Target, a DUF2218 domain-containing protein from Vogesella: MIHYHALVATPHAGTYLFKLCKHFARKVPVEFDAQRGQVCFPYGNCVLESDAAGLRLRSSGESLAQVQQVMAVLDSHLALITRQAPLQIVWQPD

Starting binder, a nanobody (VHH): EVQLVESGGGVVQPGGSLRLSCAASGFTLRFYAMYWYRQAAGIERELIASILASGTILYVDSVKGRFTISRDNSENTMYLQMNSLRAEDTGLYYCARLDVDRPGGSPNDINGLLYWGQGTLVTVSS

Predicted structure:
């Protein structure tokens, strides 16, 4: 199991967590509340957490190709949600 | 309509360099994961480099340190700088974009999750 994480510094972390989880719940299994979410893709998982520092993302997959796909999907949806005020996302391996 | 057009392929000697371009139209490149794949004769397409919407860059080990993926969002174009080319780098090079509308797609059909260009040929021979 390969893990990557990112901290996205924003005062709007709760809003972005909600928007991402609600969007993905239309297509894949998702459990979430105001501070935490888990998105279960066929190729891996992403755990989202909202706190005062921002939105924390933890992506995982059994191969590098799989975890890259999780990260790519999260990156693109965040970029589209925040197109008017782009966020800095830096993925790092665990 | 999503379109990807590769260019910059050619014939080079071992140790040489090439710069490939992928001109994108029908979408704004910076919002999407973009990839370079290559295909040698008799082999399946191989992912070699990725640049994610965040700017995160990933390489397979066989090209790490020799190839550099980049993008110019003002030109809506992705690049692959290939240095220290070897005979095994010979092949057809494709750029690809992730299809973000199908996040529940099968991991076993990664070609079905991507939009593809037509490819540009790179030949490394003396």
């Amino acid at each position: 199991m390969i893990h990557y994480h990112a901290l996205v510094a924003t005062p709007h972390a709760g809003t972005y967590l909600f928007k991402l989880c609600k969007h993905f719940a239309r297509k894949v299994p998702v459990e979430f509340d105001a501070q935490r979410g888990q998105v279960c893709f066929p190729y891996g998982n992403c755990v989202l957490e909202s706190d005062a520092a921002g939105l924390r993302l933890r992506s995982s997959g059994e191969s590098l190709a799989q975890v890259q796909q999780v990260m790519a999907v999260l990156d693109s949806h965040l970029a589209l949600i925040t197109r008017q005020a782009p966020l800095q996302i830096v993925w790092q391996p665990d | 309509e999503v379109q990807l057009v590769e260019s910059g392929g050619g014939v080079v000697q071992p140790g040489g360099s090439l710069r490939l371009s992928c001109a994108a139209s029908g979408f704004t490149l910076r919002f999407y994961a973009m990839y370079w794949y290559r295909q040698a004769a008799g082999i399946e397409r191989e992912l070699i480099a990725s640049i994610l919407a965040s700017g995160t860059i990933l390489y397979v080990d066989s090209v790490k340190g020799r190839f550099t993926i980049s993008r110019d969002n003002s030109e809506n174009t992705m690049y692959l700088q290939m240095n220290s080319l070897r005979a095994e780098d010979t092949g057809l090079y494709y750029c690809a974009r992730l299809d973000v509308d199908r996040p529940g797609g099968s991991p076993n059909d990664i070609n079905g999750l991507l939009y593809w260009g037509q490819g540009t040929l790179v030949t490394v021979s003396s």

The site is largely helical. The binder's CDR1 and CDR2 loops meet the target from Gln68 to Trp91, a stretch that includes small Ala72 and acidic Asp75, while CDR3 reaches target Phe24, Lys27, Phe41 and Tyr43. Numbering is sequential along each chain and follows no antibody scheme. Every structure and binding outcome here is computed, with nothing measured in a laboratory.

## Design 1: Arg30Ser and Leu52Lys

Q: In the starting design, Arg30 in CDR1 grazes target Arg83, and Leu52 in CDR2 rests against target Met71, Ala72 and Asp75. What do Arg30Ser and Leu52Lys do together?

A: They bring a large predicted loss, with no reliable binding pose. Burying a charged lysine against nonpolar side chains is a plausible cause, though the two mutations cannot be judged separately.

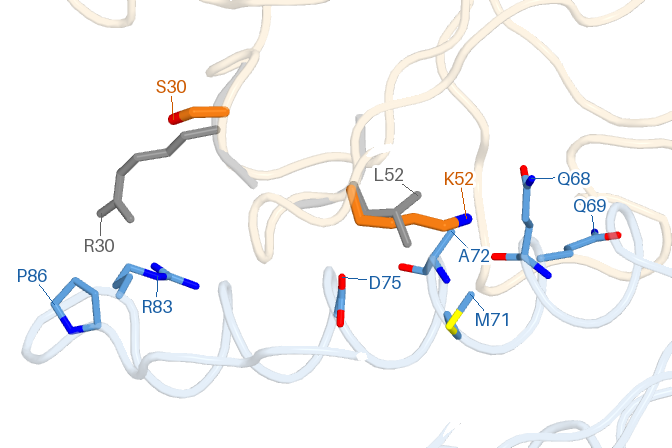
Leu52Lys and Arg30Ser overlaid on the earlier pose, with old side chains gray, new ones orange, and target residues, including Met71, Ala72, Asp75 and Arg83, blue. Throughout, dashed lines are the polar contacts of just the one model drawn; the description keeps to bonds found in a majority of the models.

## Design 2: Phe31Gly and Leu58Ser

Q: Phe31 in CDR1 lies against target Ala79, Leu80 and Arg83 and has a backbone hydrogen bond with target Ser76. Leu58 in CDR2 contacts target Gln68. How does Phe31Gly with Leu58Ser fare?

A: The pair is predicted to diminish binding greatly, and no convincing complex forms. Both mutations remove hydrophobic bulk from the interface, so either or both could be responsible.

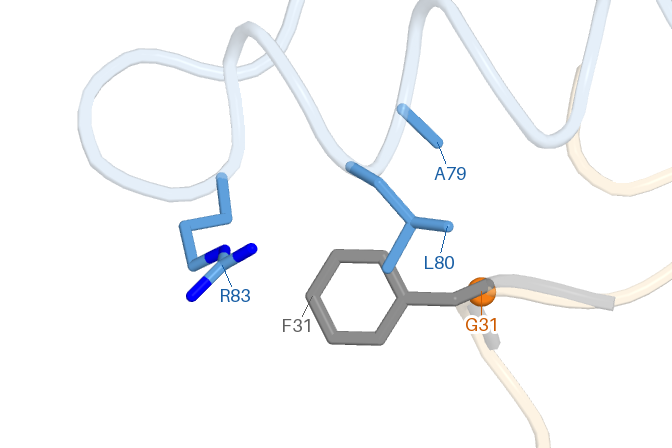
Phe31Gly overlaid on the earlier pose, beside target Ala79, Leu80 and Arg83.

## Design 3: Ser54Asp

Q: Ser54 in CDR2 makes backbone and side-chain hydrogen bonds with target Asp75 and touches target Ile89. What follows from Ser54Asp?

A: A large predicted loss follows, leaving the binder's placement uncertain. Aspartate lacks serine's hydroxyl donor, and its negative charge probably repels target Asp75.

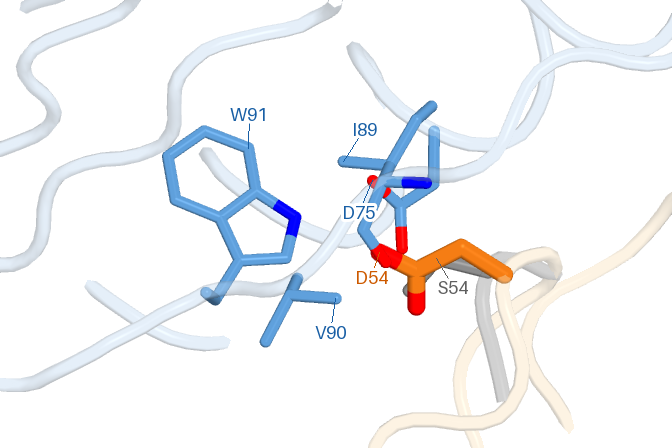
Ser54Asp overlaid on the earlier pose, near target Asp75, Ile89 and Trp91.

## Design 4: Arg30Phe and Leu58Val

Q: Binder Arg30 only brushes target Arg83, while binder Leu58 leans on target Gln68. What happens with Arg30Phe and Leu58Val?

A: The design is predicted to bind far more weakly and has no dependable pose. Valine may be too short to reach the target, but replacing the arginine could also matter.

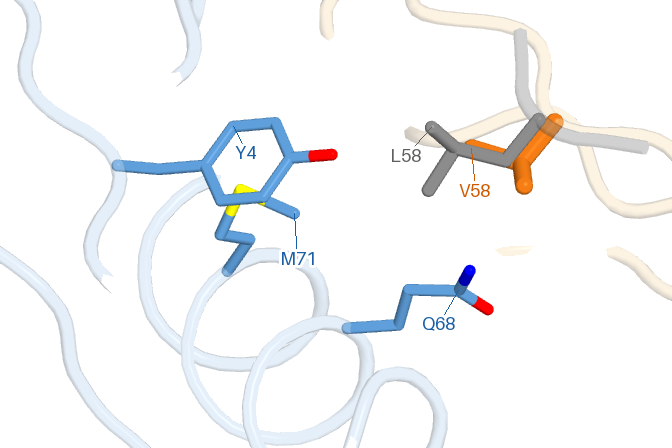
Leu58Val with target Tyr4, Gln68 and Met71.

## Design 5: Ala33Ser

Q: Ala33 in CDR1 sits against target Ala72. How does adding a hydroxyl through Ala33Ser affect the design?

A: It is predicted to diminish binding sharply, and the binder cannot be placed reliably. A close contact between alanines probably offers neither room nor a hydrogen-bond partner for a polar group.

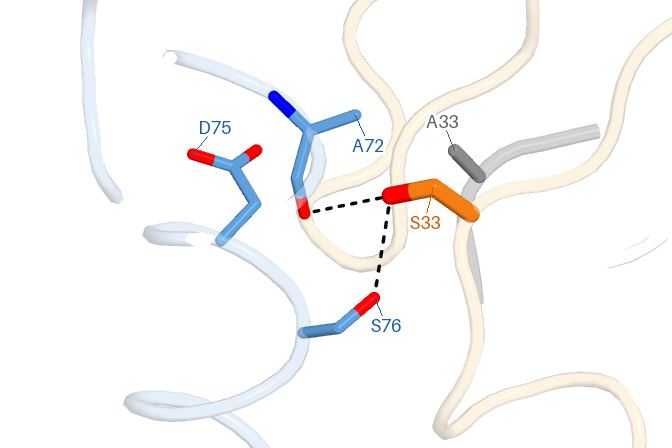
Ala33Ser beside target Ala72, Asp75 and Ser76.

## Design 6: Tyr32Met

Q: Tyr32 in CDR1 makes only glancing contact with target Ser76 and Leu80. What does Tyr32Met do?

A: The predicted loss is large, so the starting design remains the running best. No clear pose emerges, which such light contacts do not explain. The aromatic ring may help shape CDR1.

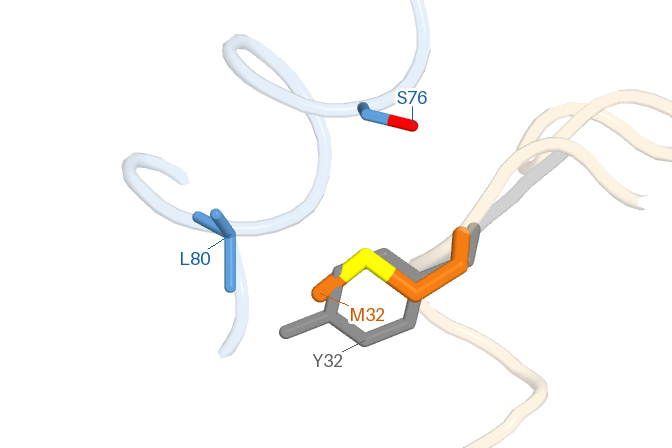
Tyr32Met near target Ser76 and Leu80.

## Design 7: Leu58Phe

Q: Leu58 in CDR2 rests on target Gln68. What comes of placing an aromatic ring here with Leu58Phe?

A: The design is predicted to bind far more tightly and becomes the running best. Phe58 keeps the contact with target Gln68 and adds target Met71, although binder Ser54 loses its packing against target Asp75. The broader ring probably covers surface that leucine cannot reach, and methionine is a good partner for aromatic side chains.

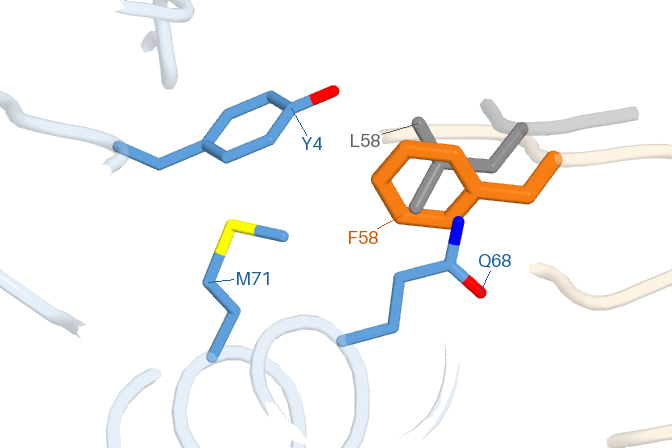
Leu58Phe with target Tyr4, Gln68 and Met71.

## Design 8: Tyr32Met

Q: With Phe58 in place, binder Tyr32 lies against target Leu80. How does Tyr32Met fare in this setting?

A: It gives a predicted loss against the running best. Met32 merely skims target Ser76 and gives up target Leu80, suggesting that the ring fills this space better. The penalty is milder than in Design 6, perhaps because Phe58 helps hold the complex together.

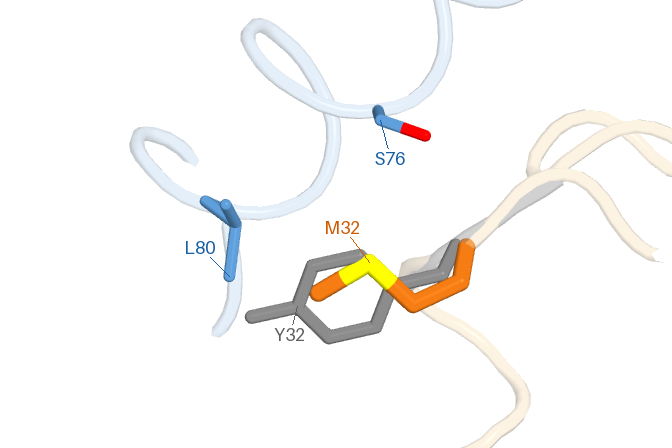
Tyr32Met alongside target Ser76 and Leu80.

## Design 9: Leu52Asp

Q: Leu52 in CDR2 lies over target Met71, Ala72 and Asp75. What is the effect of Leu52Asp?

A: Binding is predicted to diminish greatly, with no settled pose. Aspartate probably sacrifices hydrophobic packing while bringing a like charge close to target Asp75. A need for a nonpolar residue here would also fit the lysine in Design 1.

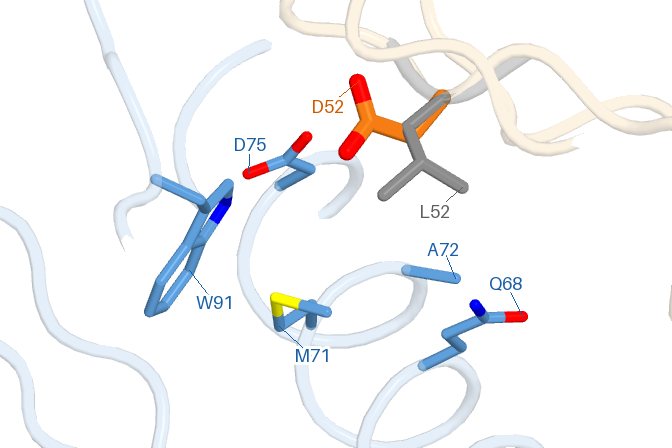
Leu52Asp overlaid on the earlier pose, with target Met71, Ala72 and Asp75.

## Design 10: Pro107Tyr

Q: Pro107 in CDR3 nestles against Pro42 and Tyr43 in a target loop. What does Pro107Tyr change?

A: Predicted binding is about the same, and the mutation is not kept. Tyr107 only grazes target Tyr43, while binder Val100 picks up contact with target Ser76. These changes may roughly cancel.

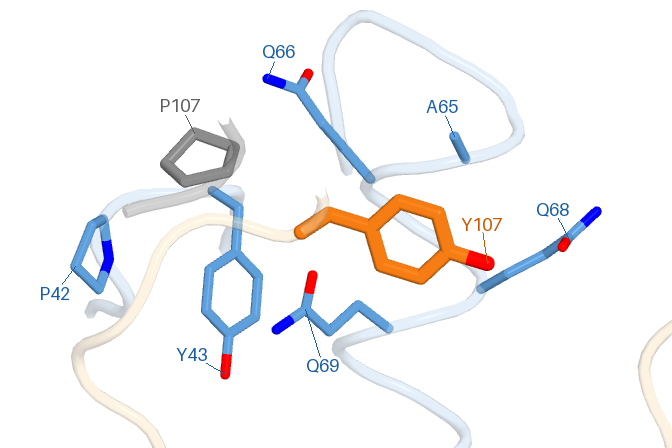
Pro107Tyr with target Pro42, Tyr43 and Gln69.

## Design 11: Pro107Ile and Ile110Gln

Q: Binder Pro107 touches target Pro42 and Tyr43, whereas Ile110, also in CDR3, has no lasting target contact. How do Pro107Ile and Ile110Gln fare together?

A: They yield a predicted gain, and both join Phe58 in the running best. Ile107 lies against target Gln69 and forms a backbone hydrogen bond with it, while Gln110 has no regular target partner. Elsewhere, binder Gly105 gains a backbone hydrogen bond to target Gln69, binder Ser50 hydrogen-bonds to target Gln68, and Phe58 reaches target Leu64. Replacing proline frees a backbone NH and may let the loop resettle. Tyrosine frees it too without a predicted gain, so isoleucine's shape or Gln110 probably contributes, and neither can take sole credit.

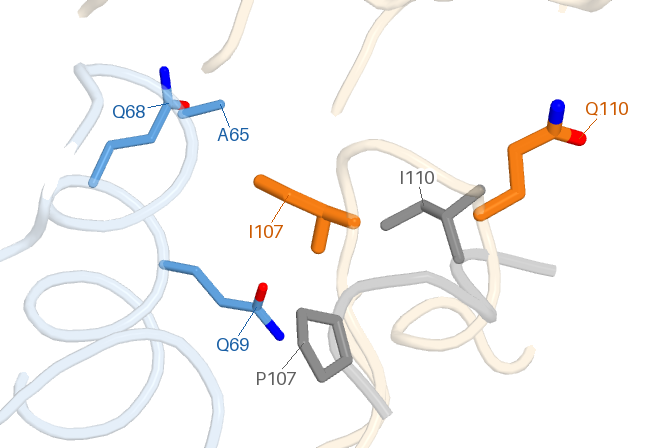
Pro107Ile and Ile110Gln, with the old binder overlaid on the new pose and target Ala65, Gln68 and Gln69 drawn.

## Design 12: Val100Arg

Q: Val100 in CDR3 has a backbone hydrogen bond with target His77. What results from Val100Arg?

A: The design is predicted to bind more weakly. Arg100 keeps the bond and adds packing against target Ser76 and His77, so the contacts do not account for the result. Partly burying a charge without an acidic partner may cost more than the packing returns.

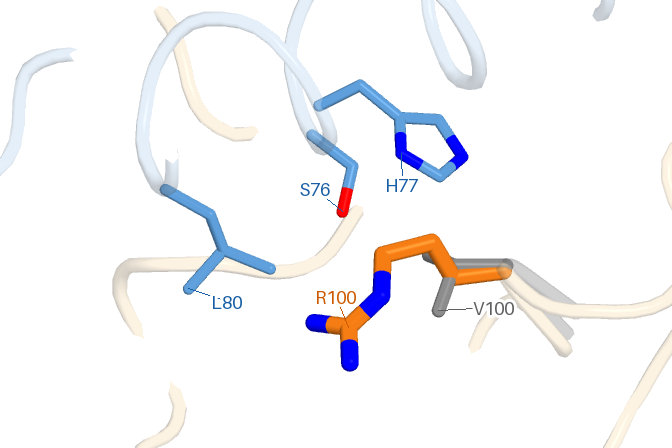
Val100Arg beside target Ser76, His77 and Leu80.

## Design 13: Pro103Ile

Q: Pro103 in CDR3 contacts target Lys27 and Phe41 and has a backbone hydrogen bond with target Tyr43. How does Pro103Ile compare?

A: Predicted binding is essentially unchanged, and the running best keeps proline. Ile103 retains those interactions and adds target Phe24 and Val73. Binder Tyr32, Leu52 and Val100 also gain packing, but the hydrogen bonds from binder Ser50 and Gly105 disappear, as does Phe58's contact with target Leu64. A fuller fit in one place seems to be offset in another.

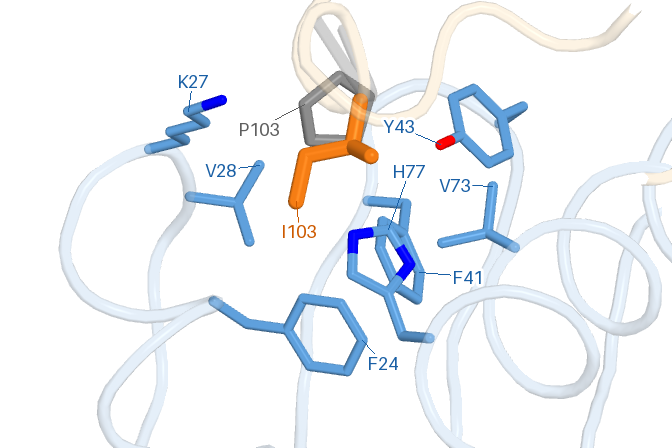
Pro103Ile among target Phe24, Lys27, Phe41, Tyr43 and Val73.

## Design 14: Phe58Gln

Q: In the running best, Phe58 touches target Tyr4, Leu64, Gln68 and Met71. What does Phe58Gln do?

A: It causes a large predicted loss. Gln58 holds on to target Gln68 alone, and binder Ser50 loses its hydrogen bond to that residue, though binder Tyr32 and Val100 gain packing. A flexible, polar amide probably cannot cover this mostly hydrophobic patch as the ring does.

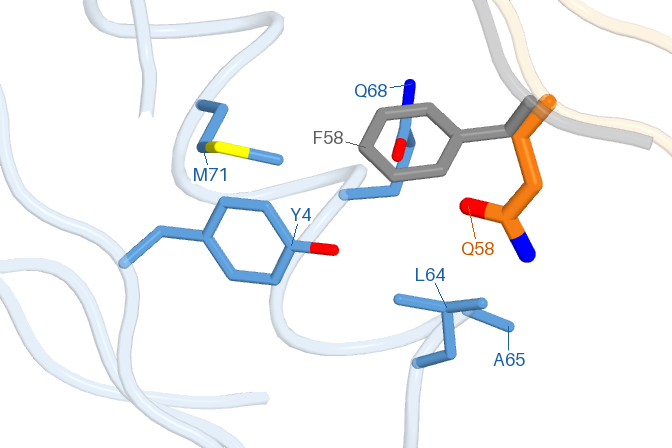
Phe58Gln with target Tyr4, Leu64, Gln68 and Met71.

## Design 15: Ser54Lys

Q: Binder Ser54 hydrogen-bonds to target Asp75 and sits against target Ile89. What happens when Ser54Lys introduces a positive charge?

A: The design is predicted to bind far more weakly, and no trustworthy pose appears. Since aspartate also gives a large predicted loss here, the position probably depends on serine's small size and hydrogen-bond geometry, which a complementary charge cannot replace.

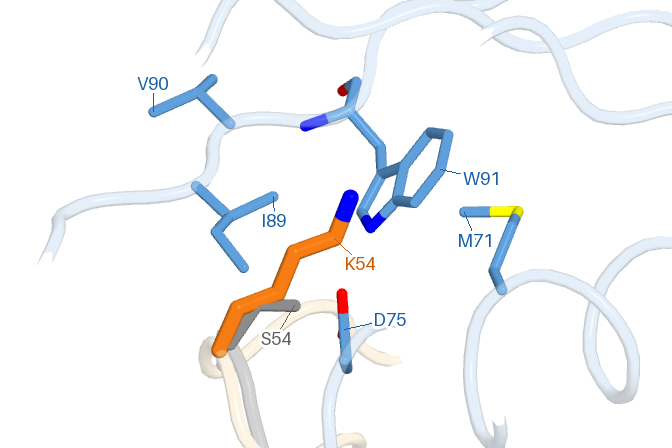
Ser54Lys overlaid on the earlier pose, near target Asp75, Ile89 and Trp91.

## Design 16: Ala53His

Q: Ala53 in CDR2 abuts target Asp75. What is the outcome of Ala53His?

A: The mutation is predicted to diminish binding steeply. His53 touches target Ala79 and Gln88 as well as Asp75, and binder Phe31, Tyr32 and Leu52 gain contacts. However, binder Ser54 parts from target Ile89, and Phe58 from target Tyr4. The bulkier side chain may push CDR2 out of its preferred seat.

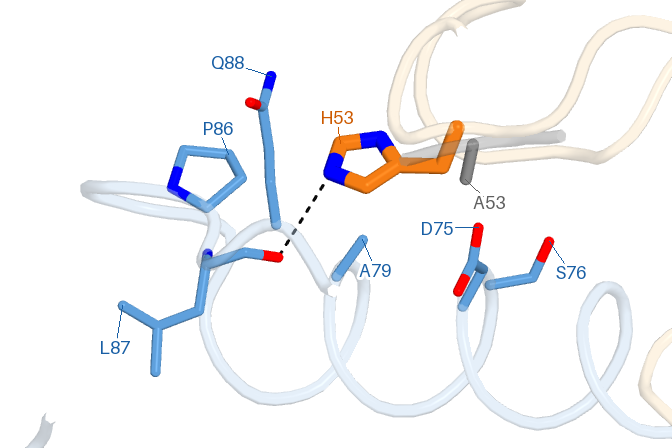
Ala53His beside target Asp75, Ala79 and Gln88.

## Design 17: Gly105Tyr

Q: Gly105 in CDR3 makes a backbone hydrogen bond with target Gln69. How does the design respond to Gly105Tyr?

A: The mutation is predicted to boost binding and enters the running best. Tyr105 keeps the bond, binder Val100 gains packing against target His77, and binder Ser106 meets target Tyr43, while binder Leu98 leaves target Ala72. The new ring has no clear target contact of its own, so the benefit may come from restricting a flexible loop and positioning its neighbors.

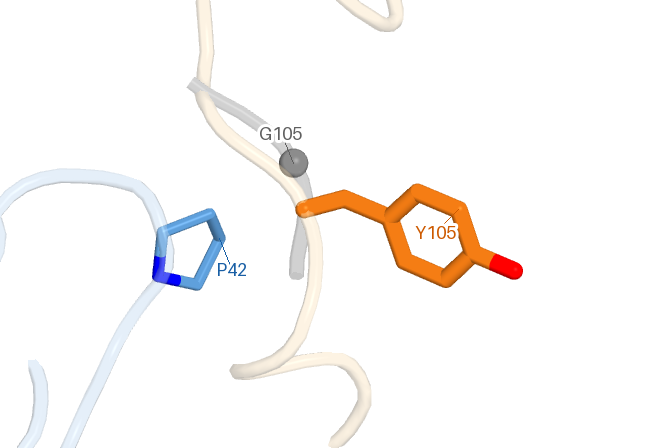
Gly105Tyr with target Pro42.

## Design 18: Tyr32Asp

Q: In the running best, Tyr32 of CDR1 lightly touches target Ser76 and Leu80. What follows from Tyr32Asp?

A: The result is a predicted loss, so tyrosine stays. Asp32 brushes only target Ser76, Phe58 loses target Leu64, and binder Val100 loses its backbone hydrogen bond with target His77. Together with the methionine designs, these distant changes suggest that tyrosine supports the arrangement of the binding loops.

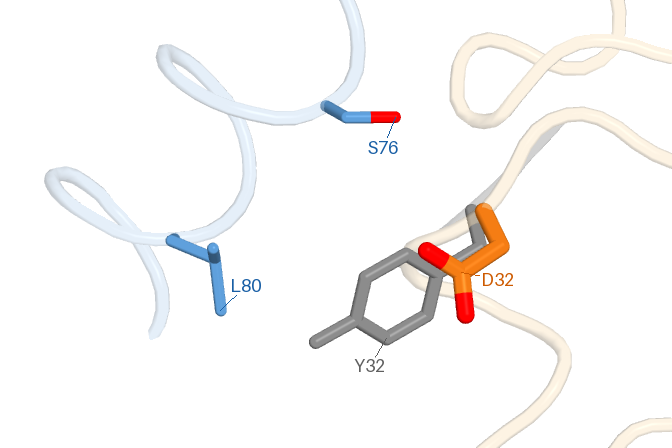
Tyr32Asp near target Ser76 and Leu80.

## What the predictions favor

The overall best is Design 17, which carries Leu58Phe, Gly105Tyr, Pro107Ile and Ile110Gln and is predicted to bind far more tightly than the start, with a confidently modelled interface.

Its sequence: EVQLVESGGGVVQPGGSLRLSCAASGFTLRFYAMYWYRQAAGIERELIASILASGTIFYVDSVKGRFTISRDNSENTMYLQMNSLRAEDTGLYYCARLDVDRPGYSINDQNGLLYWGQGTLVTVSS

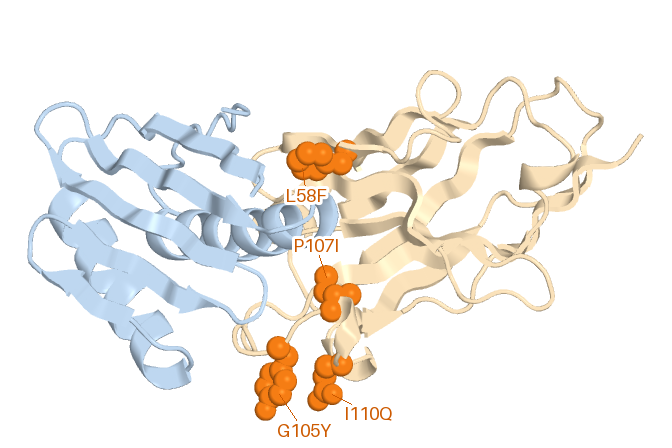
The whole final complex, with the target pale blue, the binder pale orange and the side chains that differ from the start as orange spheres.

The predictions favor a binder that lays hydrophobic side chains along the target's helical face. Binder Phe58 covers target Tyr4, Leu64, Gln68 and Met71, and outperforms both leucine and glutamine. Binder Leu52 covers target Met71 and Ala72, while binder Phe31 meets target Ala79, Leu80 and Arg83. Among these larger residues, the binder does best with small ones: Ala33 against target Ala72, and Ala53 and hydrogen-bonding Ser54 at target Asp75. Tyrosine is preferred at binder position 32 despite its light contact.

In CDR3, the favored design makes backbone hydrogen bonds with target Lys27, Tyr43, Gln69 and His77. The predictions support valine at binder position 100, nonpolar proline or isoleucine at 103, tyrosine at 105, and Ile107 paired with Gln110.

They argue against charge at binder positions 52 and 54, arginine at 100, a polar replacement at 33 or 58, added bulk at 53, and removal of the ring at 32. Extra contacts alone are a poor guide, since a larger side chain can touch more of the target and still diminish predicted binding.